Nanobody design against an Amphibalanus amphitrite serine/threonine protein kinase

Target, a non-specific serine/threonine protein kinase from Amphibalanus amphitrite (possibly a single domain): MAGLPDRLSAVPQKMLNVSATGATDPDQVLIDLQRELWSRGIVLKQKGYTLRGKVADPLGKAKMSFELEVCMIQSLNVVGIRRKRLEGDAWCYKRICEQVLRLAGQQTAV

Starting nanobody, numbered sequentially along the chain: QVQLQESGGGLVQAGGSLRLSCAASGNDISNYSMGWYRQAPGKEREFVAAIISSGITFYADSVKGRFTISRDNAKNTVYLQMNSLKPEDTAVYYCASDWSDYWGQGTQVTVSS

In silico complex, binder last:
């Protein structure tokens, strides 16, 4: 979204659309998210700590677009991932979110 | 809107090298992420390499140590240097960018044994 600051945001605690990782380095989480999603065929646009991506079905039709924001969760002193569906299918968005959260929990190993 | 132009494909013997180019026009690539995917006949398109806007690079396991992605901001071009080529590297190679939904026709790489 235009006008968002490029710097690292913080939230006081995790929320419905903000999930905790096991990581403490937000820059590394940002890198690992990009590595995983690019490898899955999802090209990402980065602005600061925000990634925007699109998912297409096997026929090439756009199904969904989304944003991920890397932030800090103050109550837990860990990196969090804020998730937002921009357009498209809620089921596709849910599946992407599940994959992202699973992979974010493994950031130091990958 | 940014346009991407792929070049550098061809026929090469196993063990040889090729350098693919993806020239961008319209915008300065230094602020964008770019990458390469490939597709062999009858197979799904697979990830090869990416260079994100910060300059960090990612590679598929099958090409690590043999392929190098790089960016020349002065020429507004991303390169894929492919060394130690194998017949299984035969595919159409596609350049991708975070500012374009466009997949071009790609560039054919054929590695003969």
């Amino acid at each position: 979204m235009a006008g968002l600051p490029d710097r690292l945001s913080a939230v006081p605690q995790k929320m419905l659309n903000v999930s905790a990782t096991g990581a403490t380095d937000p820059d590394q989480v940002l890198i690992d998210l990009q590595r995983e999603l690019w490898s899955r065929g999802i090209v990402l646009k980065q602005k600061g700590y925000t990634l925007r991506g699109k998912v297409a079905d096997p026929l090439g039709k756009a199904k969904m677009s989304f944003e991920l924001e890397v932030c800090m969760i103050q109550s837990l002193n860990v990196v969090g991932i804020r998730r937002k569906r921009l357009e498209g299918d809620a089921w596709c968005y849910k599946r992407i979110c599940e994959q992202v959260l699973r992979l974010a929990g493994q950031q130091t190993a990958v | 809107q940014v346009q991407l132009q792929e070049s550098g494909g061809g026929l090469v013997q196993a063990g040889g090298s090729l350098r693919l180019s993806c020239a961008a026009s319209g915008n300065d690539i230094s602020n964008y992420s770019m990458g390469w995917y490939r597709q062999a006949p009858g197979k799904e398109r697979e990830f090869v390499a990416a260079i994100i806007s910060s300059g960090i690079t990612f590679y598929a396991d099958s090409v690590k140590g043999r392929f190098t992605i790089s960016r020349d901001n002065a020429k507004n071009t991303v390169y894929l240097q492919m060394n130690s080529l194998k017949p299984e590297d035969t595919a159409v190679y596609y350049c991708a960018s975070d500012w374009s939904d466009y997949w071009g026709q790609g560039t054919q790489v054929t590695v003969s044994s």

All structures and outcomes here were computed, not measured, and reflect assessments of the predicted interface.

1. The nanobody mutant G35E/F58Y scored far below the starting design and gave no reliable binding pose. In CDR2, F58 had packed against I31, Q34 and R35 on a target helix, while G35 in CDR1 had grazed the target's W38. A charged side chain beside that tryptophan or a hydroxyl against the helix may have fitted poorly, but the effects could not be separated.

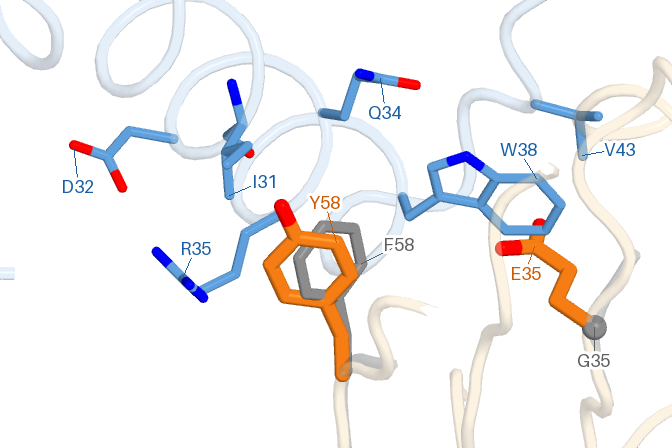
F58Y and G35E laid onto the earlier pose near target I31, Q34, R35 and W38, with old side chains gray, new ones orange and target residues blue. Dashes in these pictures mark polar contacts in a single prediction; the text counts only contacts that most of the models share.

2. G35L/F58Y/D98L was predicted to be strongly deleterious relative to the start, and the complex could not be modelled with confidence. Besides changing the same two positions, it put leucine in CDR3 where D98 had rested against the target's K45. Losing an acid beside a lysine was one plausible cost.

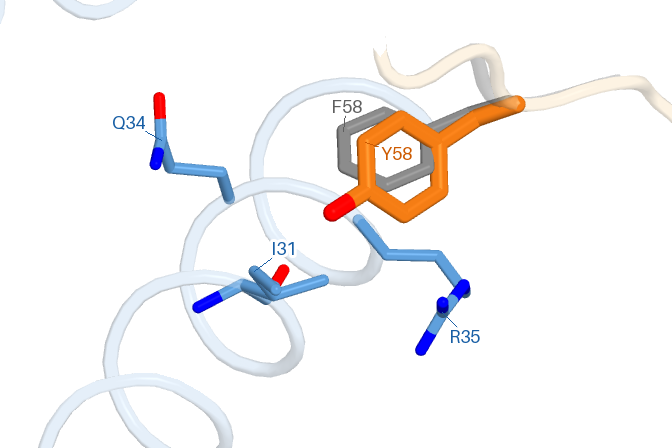
F58Y laid onto the earlier pose, beside target I31, Q34 and R35.

3. With S33P/F58I, the nanobody ranked far lower than the start and had no dependable pose. S33 in CDR1 had lain against the target's W38. Proline could have constrained that loop, and isoleucine lacked the flat ring that F58 had presented to the target's I31, Q34 and R35.

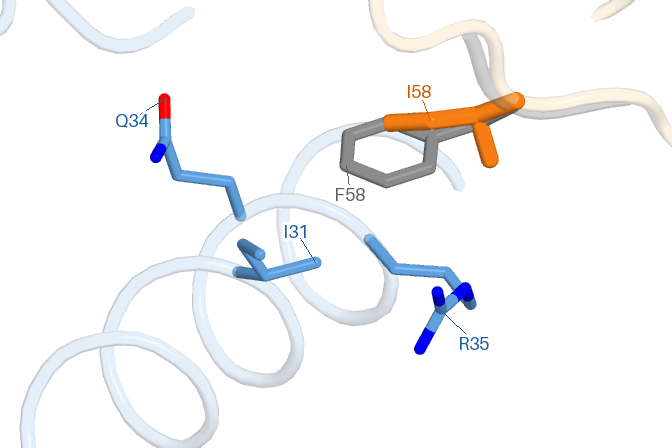
F58I laid onto the earlier pose, beside target I31, Q34 and R35.

4. G35L/S97P/D98G was predicted to be neutral, so the starting design was kept. The pose shifted. L35 packed on the target's K45, P97 grazed K45 where the serine had grazed V43, and G98 only brushed K45 and Q46. Nanobody N31 and S33 formed backbone hydrogen bonds with target G48 and Q46, respectively, and nanobody Y32 met target K47. In exchange, S33 and framework Y37 stopped packing on the target's W38, and Y37 lost its hydrogen bond there. Gains and losses apparently balanced, and leucine at 35 was tolerated in this arrangement.

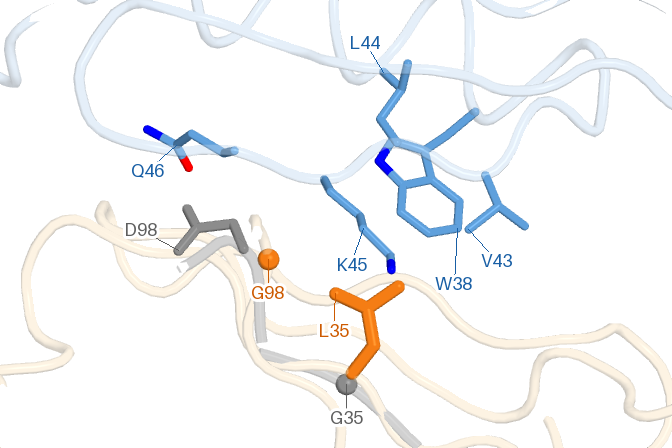
D98G and G35L near target W38, V43, K45 and Q46, with the old binder laid onto the new pose.

5. The pair I52G/A96V scored far below the start, leaving the nanobody without a convincing placement. I52 in CDR2 had packed on the target's Q34, and glycine left no side chain to do so. Valine added bulk in CDR3, where A96 had just reached the target's V43. Either could have been responsible.

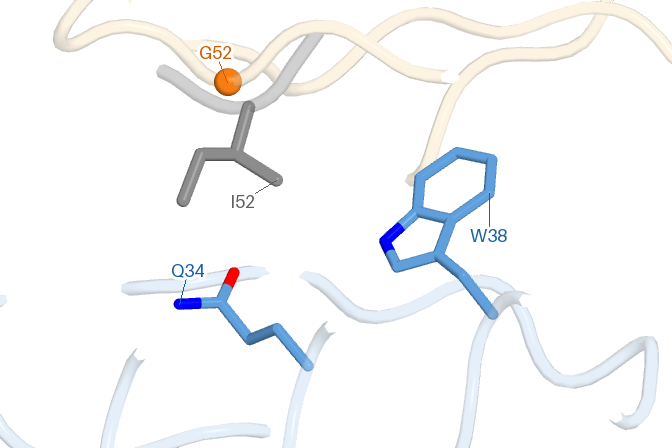
I52G laid onto the earlier pose, beside target Q34 and W38.

6. S33G/F58Y/D101S ranked far lower than the start, and its pose was uncertain. It removed the serine that lay on the target's W38, altered the ring against the helix, and took away the acid through which D101 in CDR3 had formed a salt bridge with target K54. F58Y recurred here, but its own contribution remained unknown.

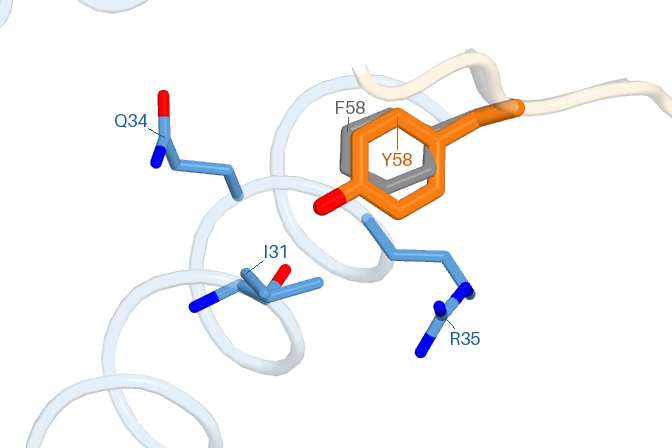
F58Y laid onto the earlier pose, next to target I31, Q34 and R35.

7. S53I/I56T, both in CDR2, scored above the start and became the best design so far. S53 had made no consistent contact, whereas I53 packed on the target's strand residue Q46. T56 only brushed the target's I31, on which the isoleucine had packed. The added contact with Q46 probably outweighed that loosening, although neither replacement was tried alone.

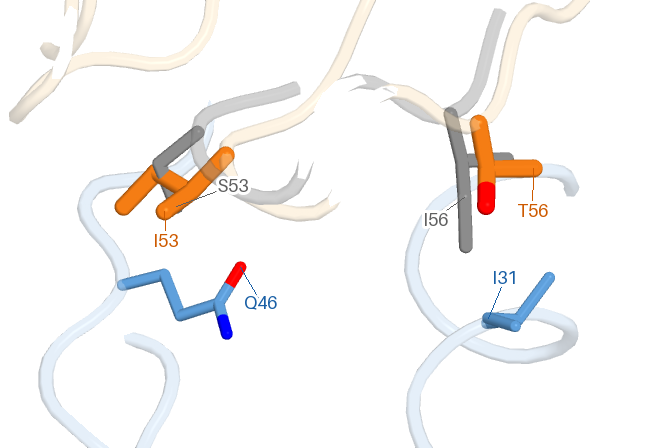
I56T and S53I with target I31 and Q46.

8. M34W/I53H/W99E was predicted to be strongly deleterious against mutant 7, with no reliable pose. W99 in CDR3 had packed on the target's K45, R52 and K54. Glutamate matched their charge but gave up the ring's broad surface. The mutant also replaced the isoleucine on target Q46 and enlarged CDR1 residue 34, which had only grazed target W38, so no single cause stood out.

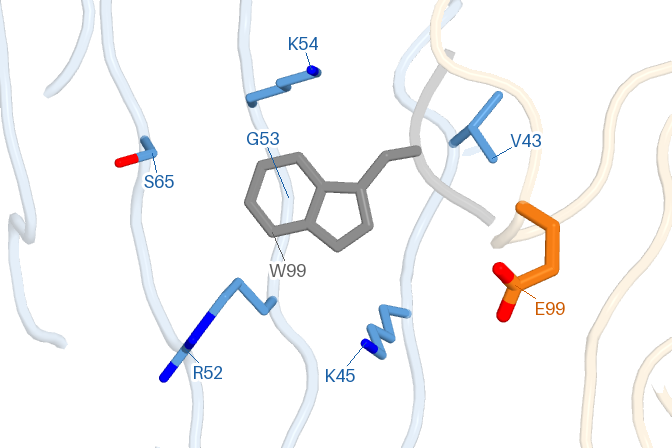
W99E laid onto the earlier pose, among target residues including K45, R52 and K54.

9. I53V/F58L ranked lower than mutant 7. The shorter V53 barely reached the target's Q46. L58 kept target Q34 and R35 and picked up W38, but left I31, on which nanobody T56 now packed. Nanobody W99 also lost its packing on target K54. Leucine could therefore sit against the helix, and the decline may have come from looser packing on either the helix or the strands.

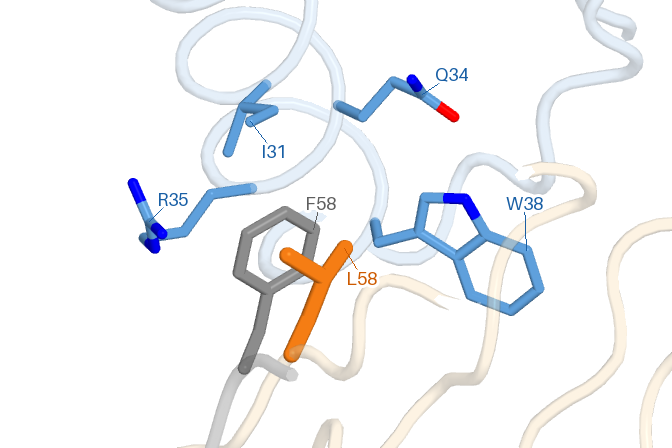
F58L with target I31, Q34, R35 and W38.

10. The mutant I53W/D98F scored far below mutant 7 and could not be placed confidently. Large aromatic rings replaced the isoleucine on the target's Q46 and the aspartate on its K45. Crowding along this strand, or the loss of negative charge beside the lysine, could have explained the result.

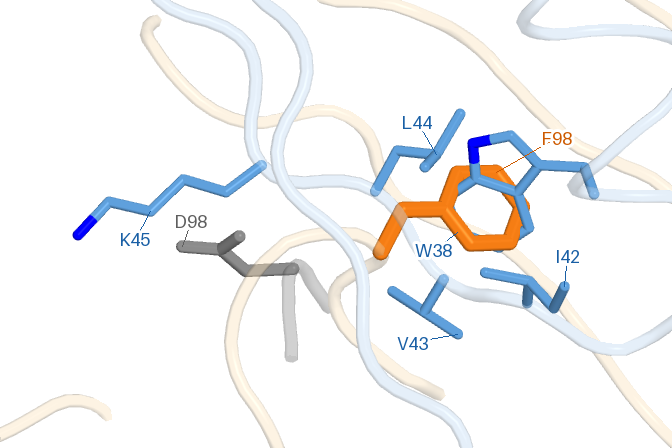
D98F laid onto the earlier pose, near target W38, V43, L44 and K45.

11. M34R/D98E was predicted to be beneficial and succeeded mutant 7 as the best design so far. R34 grazed the target's W38 just as methionine had, E98 packed on target K45 just as aspartate had, and nanobody W99 lost its packing on target K54. Glutamate kept the negative charge while adding reach, but the contacts did not explain the gain.

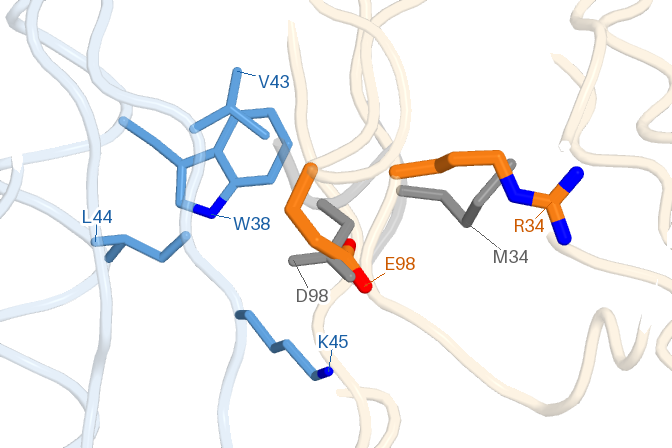
D98E and M34R with target W38, V43, L44 and K45.

12. Y32D/I53T/W99D ranked higher than mutant 11 and was carried forward as the best design so far. W99 had by then no stable contact, whereas D99 packed on the target's K45 and formed a salt bridge with it. T53 preserved the packing on target Q46, and D32 in CDR1 gave up the tyrosine's marginal contact with K45. Nanobody A96 and E98 gained packing on target V43, and E98 also on L44. The salt bridge and closer fit of CDR3 were likely contributors. Mutant 8 had also put an acid at 99, but a longer one, with different accompanying replacements and while W99 was still engaged.

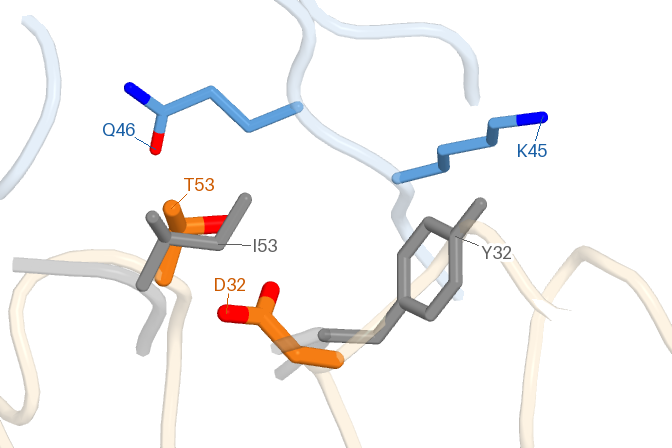
I53T and Y32D with target K45 and Q46.

13. R34V/E98V scored far below mutant 12. V34 grazed the target's W38 as arginine had. V98 kept the packing on target V43, L44 and K45 and made a backbone hydrogen bond to K54, but lacked the glutamate's contact with R52. Framework W103 also lost its backbone hydrogen bond with target L59 and its packing on L59 and G60. The long acidic side chain may have helped hold this end of the interface in place, though R34V could have contributed to the loss.

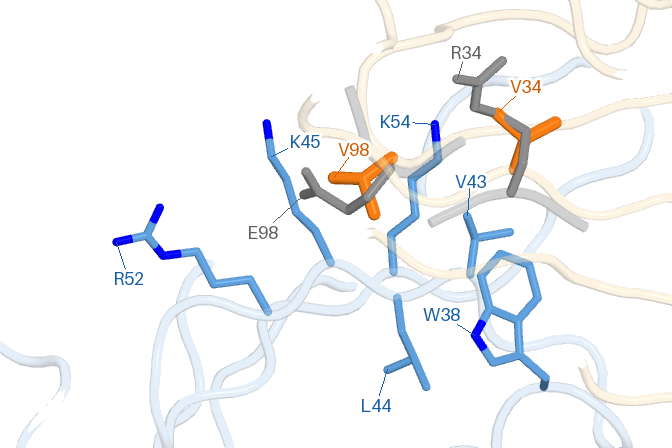
E98V and R34V with target W38, V43, L44, K45, R52 and K54.

14. For N31S/E98F, the prediction was strongly deleterious relative to mutant 12, and no trustworthy pose emerged. N31 in CDR1 had packed on the target's K45, and serine offered less reach. Phenylalanine put a rigid, uncharged ring where E98 had lain against target V43, L44, K45 and R52, a plausibly poor match for the basic side chains there.

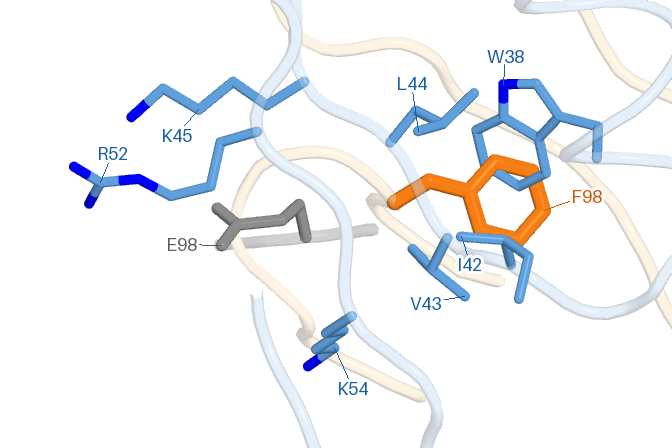
E98F laid onto the earlier pose, near target V43, L44, K45 and R52.

15. R34P/G35N ranked far lower than mutant 12 and yielded no credible pose. Both original residues had only brushed the target's W38, so lost contacts explained little. Proline removed a backbone hydrogen-bond donor and asparagine filled space left open by glycine, which may have disturbed the nanobody where CDR1 meets the framework.

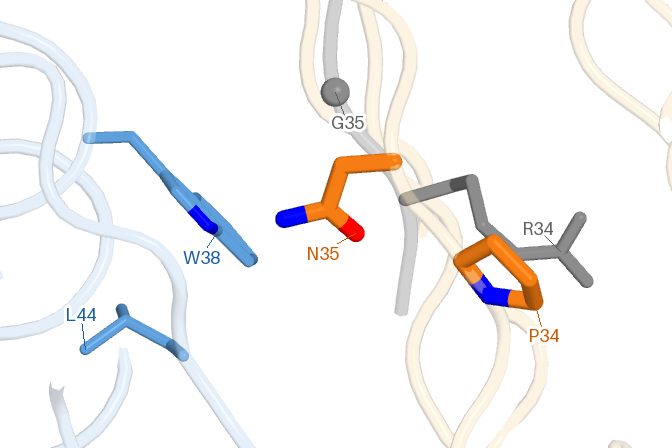
G35N and R34P near target W38 and L44.

16. R34P/F58Y scored far below mutant 12, also without a dependable pose. R34 had made only slight contact with the target's W38, while F58 had still packed on I31, Q34 and R35. Both replacements had appeared in earlier low-ranking mutants, so backbone strain and a poorer fit to the helix both remained possible.

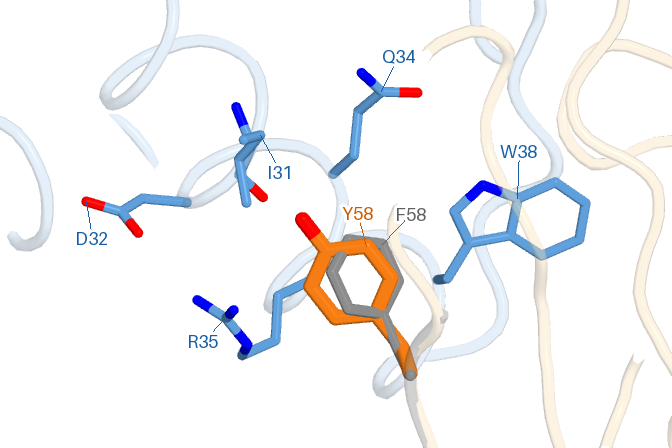
F58Y laid onto the earlier pose, near target I31, Q34, R35 and W38.

Mutant 12 was the best design overall. It carried Y32D/M34R/S53T/I56T/D98E/W99D, ranked far higher than the start and had a confidently predicted interface.

Final sequence: QVQLQESGGGLVQAGGSLRLSCAASGNDISNDSRGWYRQAPGKEREFVAAIITSGTTFYADSVKGRFTISRDNAKNTVYLQMNSLKPEDTAVYYCASEDSDYWGQGTQVTVSS

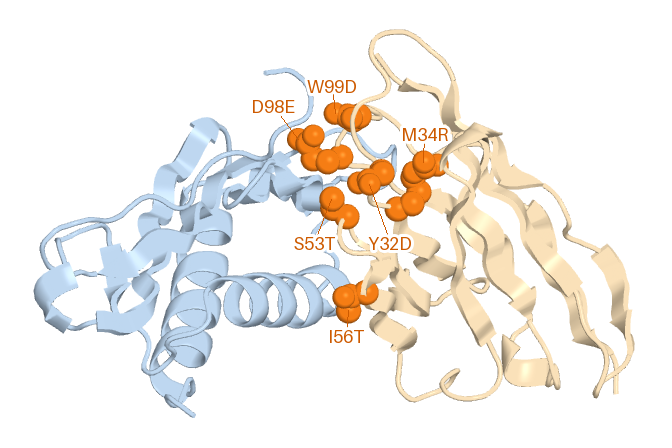
The final complex, with the target pale blue, the nanobody pale orange and side chains that differ from the start shown as orange spheres.

The predictions favored aromatic and nonpolar side chains against the target's helix. Nanobody Y37, F47 and A50 packed on target W38, with Y37 also hydrogen bonding to its backbone. Nanobody I52 met target Q34, and F58 spanned I31, Q34 and R35. Every mutant that replaced F58 ranked lower, although each carried other replacements too.

Against the target's basic strands, the predictions favored acids in CDR3: E98 along V43, L44, K45 and R52, and D99 in a salt bridge with K45. Nanobody N31 also packed on K45, and the small A96 on V43. Isoleucine or threonine at 53 packed on target Q46, while valine barely reached it. Further along the nanobody, S100 made a backbone hydrogen bond to target K54, and D101, Y102 and W103 held the target's D57–K61 loop through hydrogen bonds and packing.

The predictions disfavored mutants with hydrophobic side chains at 98, large rings at 53, proline at 33 or 34, or glycine at 33 or 52. Replacing G35 was tolerated only in a mutant with a shifted pose. Because no replacement was made alone, these preferences were inferred from combinations.